Fitting a nanobody to a MoaD/ThiS family protein

The chemical problem at this site is to cover nonpolar side chains that lie among charged groups and exposed backbone, whose hydrogen bonds are costly to bury without a partner. The target is a MoaD/ThiS family protein from a Gammaproteobacteria bacterium, and the binder is a 126-residue nanobody. All structures here are predictions, and effects on binding are computed from their interfaces rather than measured.

Target sequence: MAVVILQSDFARRHTGGQTTLEVNASDYGSLLAVLDRRYPGLAVSLGVGMAVAIDGEIFPTPLLQAVGPDSEVHFLPVIGGG

Starting nanobody: EVQLVESGGGLVQAGDSLRLSCTASGRTLSGYLVAWFRQAPGKEREFVSVIFLVNGEADYADSVRGRFSISADSAKNTVYLQMNSLKPEDTAVYYCAVQDTFYGGDLPDEDAYDHWGQGTQVTVSS

The two are predicted to dock like this:
């Protein structure tokens, strides 16, 4: 199962405080769909001010990006930078 | 139970544009992954495009990227496929499909989708 890792404040507001979620998914789009089914509205909230890192590499938004059974998926705040 | 009806197919010439519609009934499509597939004569059905209706993110097969655009109108419970710069190799029956059960399948794989429309024919003459 892929492991999704969330910031503590985000998890407190959206997943009942669970910062680590196990998800069985083959790509990013399927992972988002599973998460949103489990926590309705989560996929929209994850798109606000967040970047996604899959196995340490940042991806802008590719639904078809592969996710493996040992993948770590981090949703990280995007800080506007000059 | 969701039912899907595609429309908008037809005969066009190479270089033309065409917009397909996939309208759902029985259930609202919000929260679904909706995809377009196509099947040319004598070939296996192939993935064309997908949209995640919750947040509007979309993706495409490499063969159509930059020419096709997928979108949705949630008020009409409809997903569209805008097809521009059509080529004879785009000739196929186009199907829409929806993932009702979120089991984490591979989105380009037709097995990731639970419900299918009947298809609409697109023919592009040279």
């Amino acid at each position: 199962m892929a492991v999704v890792i969330l910031q503590s404040d985000f998890a407190r507001r959206h997943t009942g405080g669970q910062t680590t979620l196990e998800v069985n998914a083959s790509d990013y789009g399927s992972l988002l769909a599973v998460l949103d089914r489990r926590y309705p509205g989560l996929a929209v909230s994850l798109g606000v001010g967040m970047a996604v890192a899959i196995d340490g590499e940042i991806f802008p938004t590719p639904l078809l990006q592969a996710v493996g059974p040992d993948s770590e998926v981090h949703f990280l705040p995007v800080i506007g930078g000059g | 139970e969701v039912q899907l009806v595609e429309s908008g197919g037809g005969l066009v010439q190479a270089g033309d544009s065409l917009r397909l519609s996939c309208t759902a009934s029985g259930r609202t499509l919000s929260g679904y992954l909706v995809a377009w597939f196509r099947q040319a004569p004598g070939k296996e059905r192939e993935f064309v495009s997908v949209i995640f209706l919750v947040n509007g993110e979309a993706d495409y097969a490499d063969s159509v990227r930059g020419r096709f655009s997928i979108s949705a109108d949630s008020a009409k419970n409809t997903v569209y496929l805008q097809m521009n710069s059509l080529k004879p190799e785009d000739t196929a029956v186009y199907y829409c499909a929806v993932q009702d059960t979120f089991y984490g399948g591979d989105l380009p794989d037709e097995d990731a989708y639970d419900h299918w429309g009947q298809g609409t024919q697109v023919t592009v003459s040279s």

Numbering is sequential along each chain. Mutations are always in the binder, and each design is made from and compared with the best design so far.

Problem: What happens with valine in place of Phe102, glutamate in place of Gly105 and asparagine in place of Leu107, all in CDR3?

Solution: Predicted affinity is far lower, and no reliable complex emerges. Phe102 originally covers target Ala33, Val34 and Arg37, the Gly105 backbone hydrogen-bonds to target Ser30, and Leu107 lies against target Asp27, Gly29, Leu63 and Leu64. Lost nonpolar surface may be responsible, but no mutation is isolated. The starting design stays.

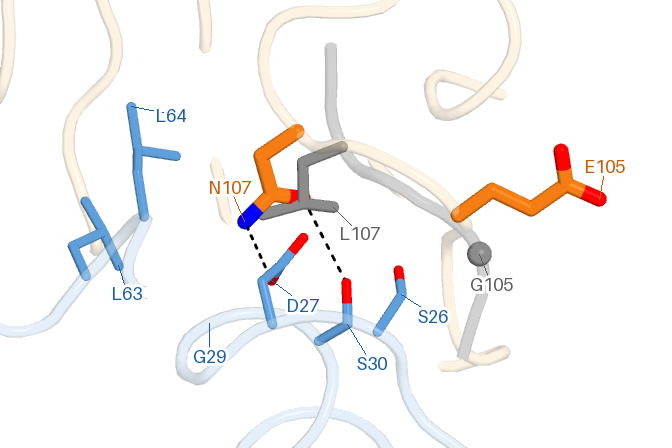
Asn107 and Glu105 near target Asp27, Ser30 and Leu64, with old side chains gray, new ones orange and target residues blue. Only one of the repeated predictions is pictured each time, with dashes for its possible hydrogen bonds; the text counts only contacts that most of the models share.

Problem: How does the binder fare with phenylalanine in place of Glu57 in CDR2, plus isoleucine in place of Gly104 and threonine in place of Leu107?

Solution: Predicted binding is greatly reduced, with no dependable pose. Beforehand, Glu57 touches target Leu63 and the Gly104 backbone hydrogen-bonds to target Ser26. Branched isoleucine may strain that loop, while threonine offers less nonpolar surface than leucine. All three are dropped.

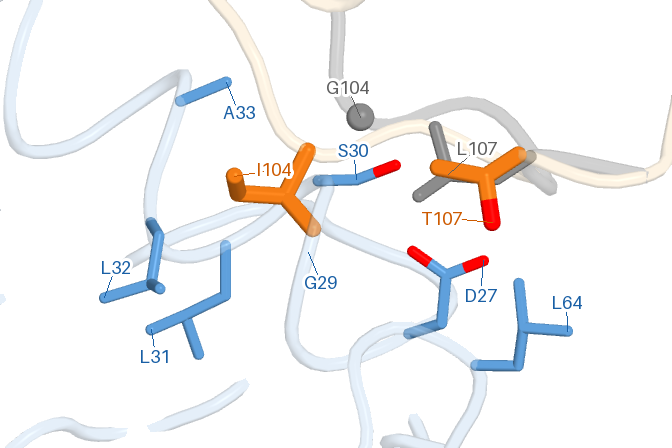
Thr107 and Ile104 with target Asp27, Gly29 and Ser30.

Problem: What follows from asparagine in place of Tyr103 in CDR3?

Solution: Predicted affinity is higher. Tyrosine only grazes target Asn24, and asparagine makes no consistent contact, so the contacts do not explain the gain. Asn103 is carried forward.

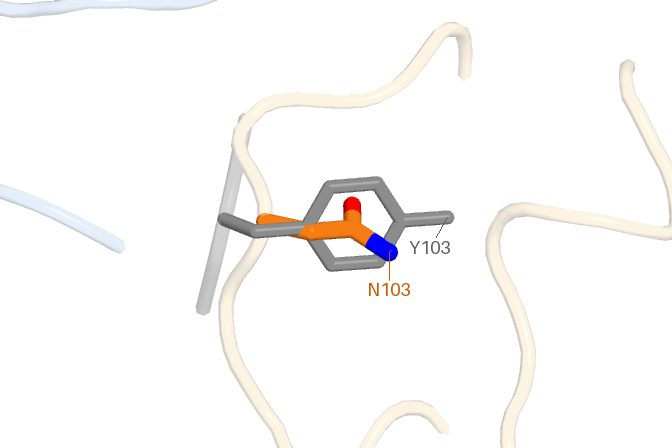
Asn103 replacing tyrosine, with no target residue near enough to draw.

Problem: What is the effect of tyrosine in place of Phe52 in CDR2?

Solution: Predicted binding is essentially unchanged. Both rings sit against target Leu32, Ala33, Ala43 and Leu63, so the hydroxyl seems tolerated. Binder Val54 loses target Asp36, and binder Leu107 loses target Leu63. The mutation is not adopted.

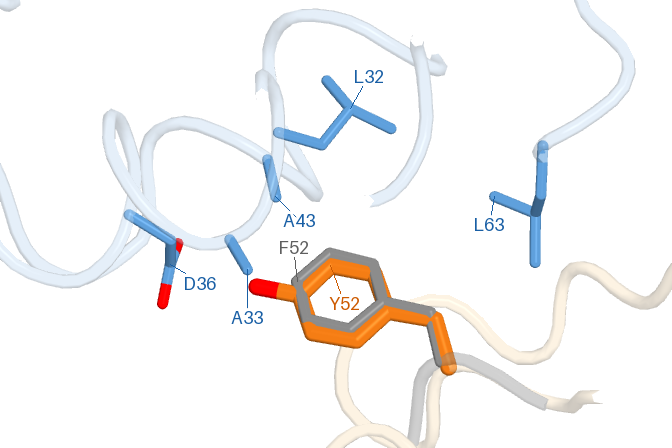
Tyr52 replacing phenylalanine beside target Leu32, Ala33, Ala43 and Leu63.

Problem: What about phenylalanine in place of Leu33 in CDR1, with tyrosine in place of Phe52 and aspartate in place of Gly104?

Solution: Predicted binding is improved. Phe33 reaches target Gly29 as well as Ala33, plausibly because a flat ring suits such small helix residues. Tyr52 gives up target Leu63, and Asp104 keeps one of two backbone hydrogen bonds to target Ser26. Binder Tyr32 gains target Ala33 and Arg37, and binder Asn55 bonds to the backbone of target Ala43, although binder Val54 and Glu57 each lose a contact. All three mutations are kept and share the credit.

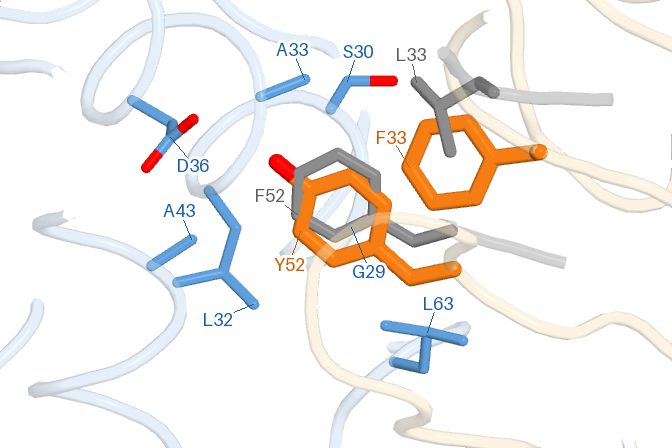
Tyr52 and Phe33 with target Gly29, Leu32, Ala33 and Ala43.

Problem: How does tryptophan in place of Tyr52 affect the complex?

Solution: Predicted affinity is much lower. The pose shifts, and the larger ring gains target Gly47 and Leu63 but leaves Ala33. Binder Tyr32 and Phe33 also lose that alanine. Despite new contacts elsewhere, the extra bulk seems to pry CDR1 off the helix. Tyr52 stays.

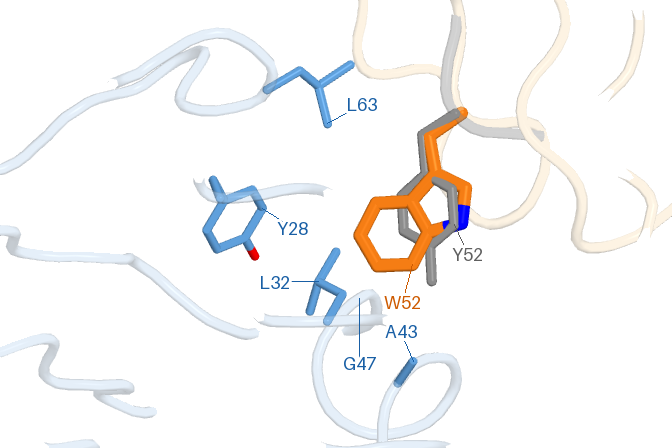
Trp52 replacing tyrosine near target Leu32, Ala43, Gly47 and Leu63.

Problem: What does threonine in place of Phe33 do?

Solution: Predicted binding is sharply reduced, and the binder cannot be placed reliably. Phenylalanine covers target Gly29 and Ala33, and leucine reaches Ala33 in earlier designs. Threonine is probably too short and polar for the job. Phe33 stays.

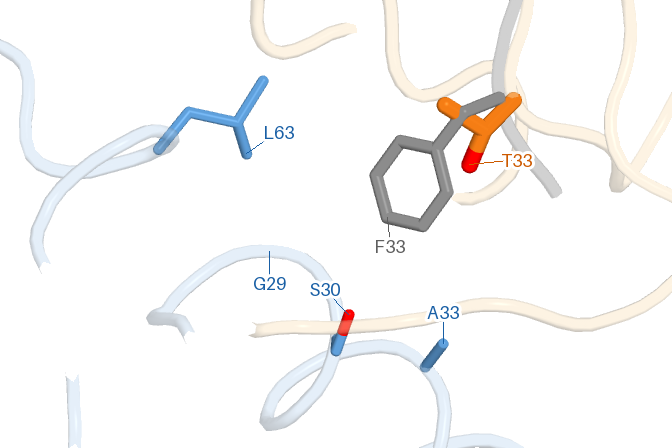
Thr33 replacing phenylalanine near target Gly29 and Ala33.

Problem: What is the result of glycine in place of Phe102?

Solution: Predicted affinity is lower. The ring's packing against target Ala33 and Val34 gives way to a backbone hydrogen bond with target Arg37, and binder Tyr32 and Asn55 lose contacts too. The bond apparently cannot make up for the uncovered nonpolar surface. Phe102 stays.

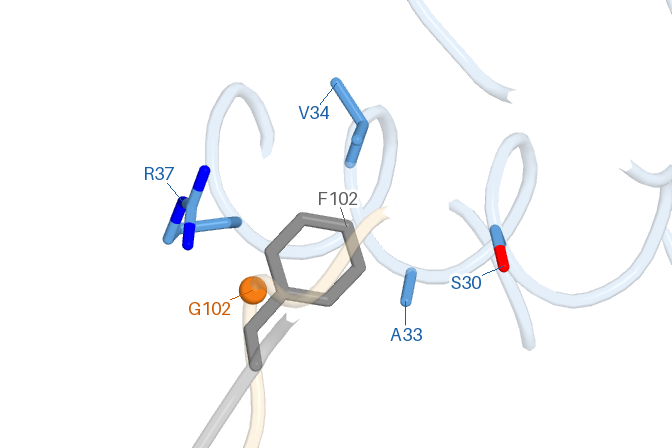
Gly102 replacing phenylalanine near target Ala33, Val34 and Arg37.

Problem: What happens with glycine in place of both Phe102 and Asp104, plus lysine in place of Gly105?

Solution: Predicted binding is greatly reduced. Gly102 again trades packing for a bond to target Arg37, residue 104 loses its bond to target Ser26, and Lys105 only brushes target Ser30. Binder Tyr52 also leaves target Ala33. The drop exceeds that with Gly102 alone, perhaps because the loop loses two anchors. None is kept.

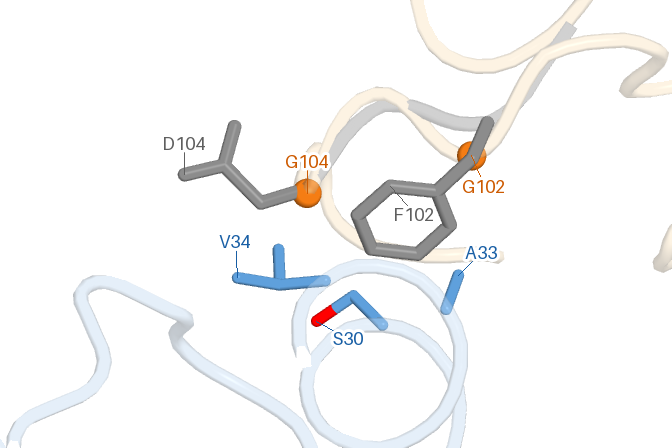
Gly102 and Gly104 with target Ser30, Ala33 and Val34.

Problem: How does a design fare with leucine in place of Phe33, glycine in place of Asp104 and threonine in place of Pro108 in CDR3?

Solution: Predicted affinity is about the same. Leu33 keeps target Ala33 but loses Gly29, Gly104 regains its second bond to target Ser26, and Thr108 meets target Leu64 as proline does. Binder Tyr32 and Asn55 lose contacts. Gains and losses may cancel, and neither Phe33 nor Asp104 looks indispensable. The best design so far stands.

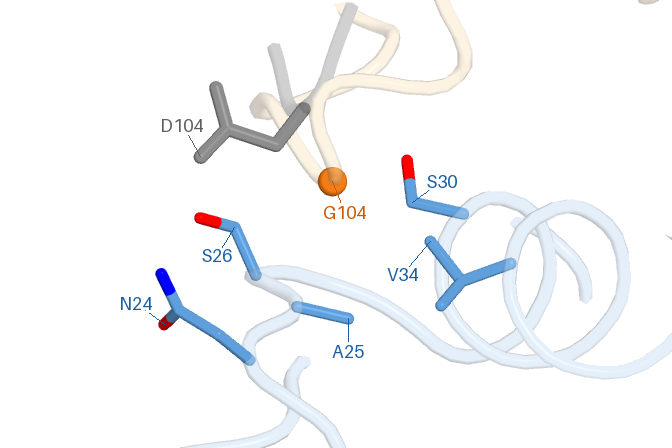
Gly104 replacing aspartate near target Asn24, Ser26 and Ser30.

Problem: What comes of lysine in place of Gly105, proline in place of Asp106 and histidine in place of Pro108, all in CDR3?

Solution: Predicted affinity is higher. Asp106 sits close to the like charge of target Asp27, whereas Pro106 is neutral and rests on target Ser26. Lys105, like glycine, only skims the target, while His108 and binder Leu107 lose their packing on target Leu64. Relieved repulsion and a stiffer loop are plausible causes, though no mutation is isolated. All three are carried forward.

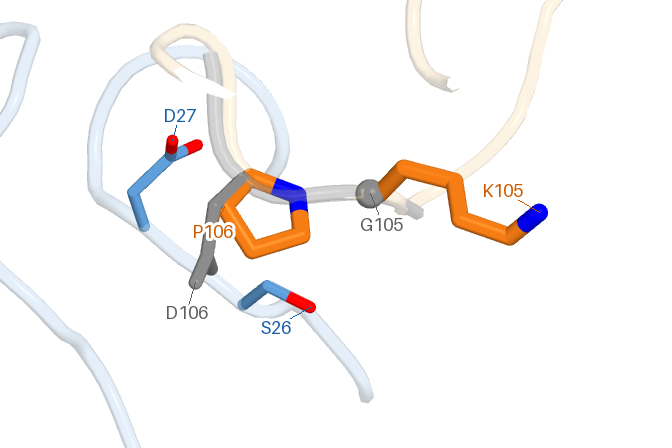
Lys105 and Pro106 beside target Ser26 and Asp27.

Problem: What is the effect of leucine in place of Asp59 in CDR2?

Solution: Predicted binding is severely reduced, with no credible pose. Aspartate lies against target Thr61, Leu63 and Leu64 and hydrogen-bonds to the backbone of both leucines. A hydrocarbon side chain cannot accept those bonds, which probably explains the loss. Asp59 stays.

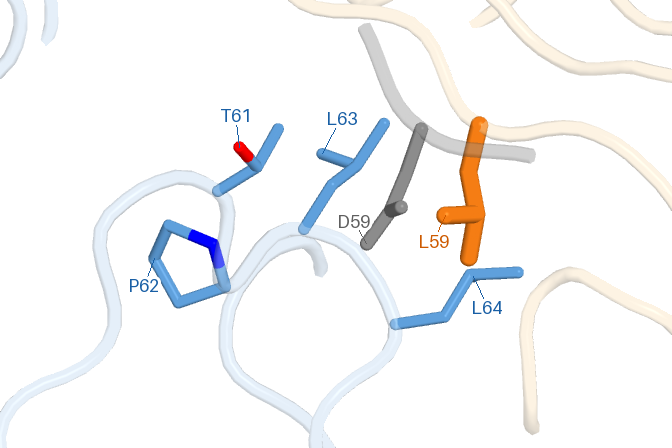
Leu59 replacing aspartate near target Thr61, Leu63 and Leu64.

Problem: What follows from tryptophan in place of both Val50 and Glu57 in CDR2, with methionine in place of Phe102?

Solution: Predicted affinity is far lower, and the complex is uncertain. In the best design so far, Val50 touches target Leu64, Glu57 touches target Leu63, and Phe102 covers target Ala33, Val34 and Arg37. Two large rings may crowd the leucines, but losing phenylalanine could also matter. All are dropped.

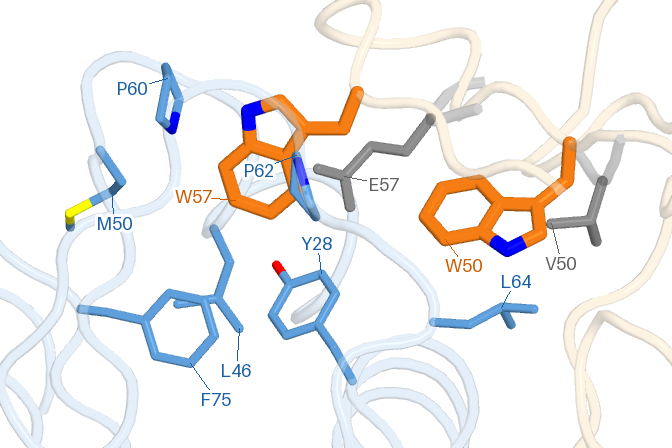
Trp57 and Trp50 with target Pro60, Pro62 and Leu64.

Problem: What about threonine in place of Tyr52, glycine in place of Pro106 and methionine in place of Leu107?

Solution: Predicted binding is much reduced, and no trustworthy pose remains. The mutations remove the ring on target Leu32, Ala33 and Ala43, the proline on target Ser26, and the leucine on target Asp27 and Gly29. Less packing and a looser loop may both contribute. None is retained.

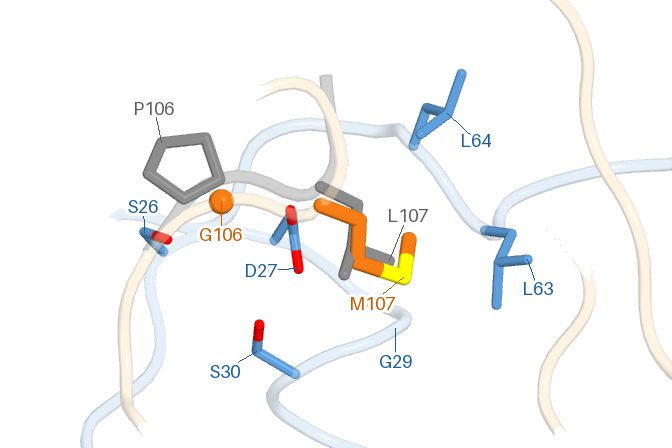
Met107 and Gly106 near target Ser26, Asp27 and Gly29.

Problem: What happens with aspartate in place of Val50, serine in place of Val54 in CDR2, and phenylalanine in place of Asn103?

Solution: Predicted affinity is much lower, with no reliable placement. Val54 and Asn103 hardly reach the target, but Val50 packs against target Leu64. Burying a charge there is a likely cause, though it is not tested alone. The set is discarded.

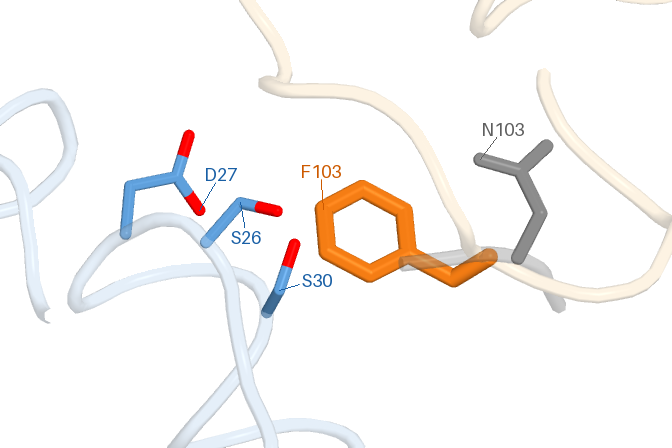
Phe103 replacing asparagine near target Ser26, Asp27 and Ser30.

Problem: How does the binder respond to histidine in place of Tyr52?

Solution: Predicted binding is sharply reduced. Histidine keeps target Leu32 and gains Leu63 but loses Ala33 and Ala43, while binder Phe102 picks up target Ser30. The smaller, more polar ring seems a poor match for this nonpolar patch. Tyr52 stays.

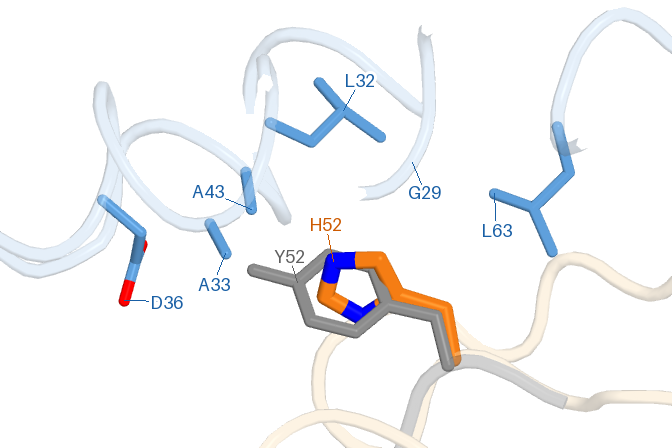
His52 replacing tyrosine near target Leu32, Ala33, Ala43 and Leu63.

Problem: What does lysine in place of Asp59 do?

Solution: Predicted affinity is far lower. Lysine still touches target Leu63 and Leu64, but its hydrogen bonds go to target Thr61, and packing elsewhere rearranges. Like leucine, it cannot accept bonds from backbone NH groups, which suggests that this position needs an acceptor. Asp59 stays.

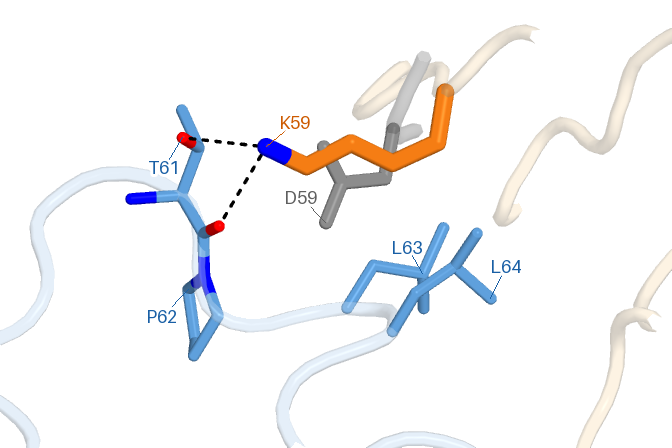
Lys59 replacing aspartate beside target Thr61, Leu63 and Leu64.

Problem: What is the result of isoleucine in place of Leu107?

Solution: Predicted binding is essentially unchanged. Isoleucine preserves the backbone hydrogen bond and packing with target Asp27, exchanging target Gly29 for Leu63 and Leu64. Either branched hydrocarbon seems to serve, and Leu107 stays.

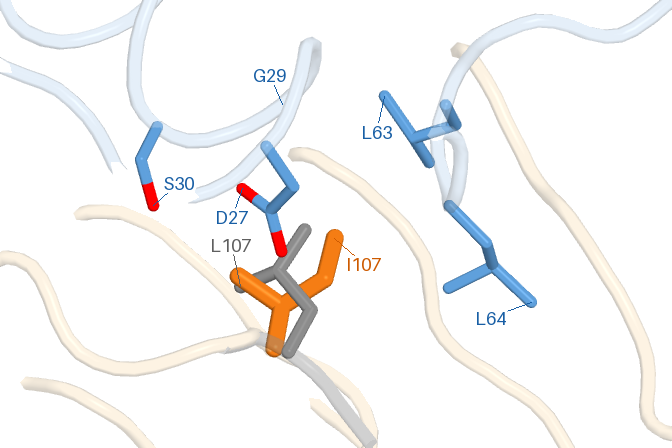
Ile107 replacing leucine near target Asp27, Gly29, Leu63 and Leu64.

The best design overall carries Phe33, Tyr52, Asn103, Asp104, Lys105, Pro106 and His108. Its predicted affinity is far higher than that of the starting nanobody, and its interface is modelled with confidence.

Final nanobody: EVQLVESGGGLVQAGDSLRLSCTASGRTLSGYFVAWFRQAPGKEREFVSVIYLVNGEADYADSVRGRFSISADSAKNTVYLQMNSLKPEDTAVYYCAVQDTFNDKPLHDEDAYDHWGQGTQVTVSS

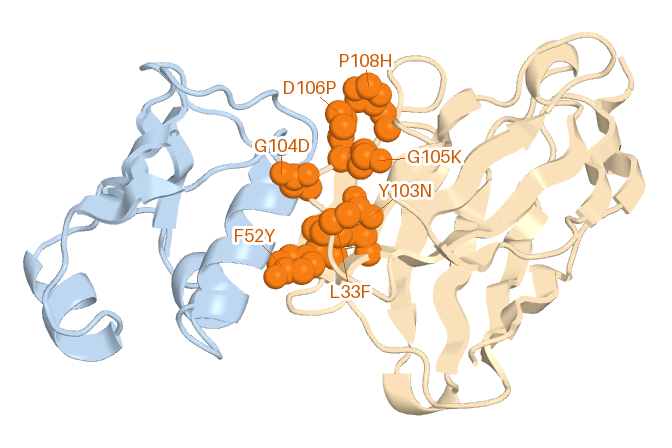
The whole final complex, with the target pale blue, the binder pale orange and side chains that differ from the start as orange spheres.

The predictions favor nonpolar cover over the target's helical face: phenylalanine or leucine at binder position 33 on target Ala33, tyrosine or phenylalanine at 52 on target Leu32, Ala33 and Ala43, and phenylalanine at 102 on target Ala33, Val34 and Arg37. At the target's loops, they favor aspartate at binder position 59 to bond with the backbone of Leu63 and Leu64, and leucine or isoleucine at 107 against Asp27. Asparagine is preferred to tyrosine at 103. With less certainty, since the evidence comes from combined mutations, they favor valine at 50 and proline over an acid at 106.

The predictions argue against threonine at binder position 33, tryptophan or histidine at 52, glycine at 102, and leucine or lysine at 59.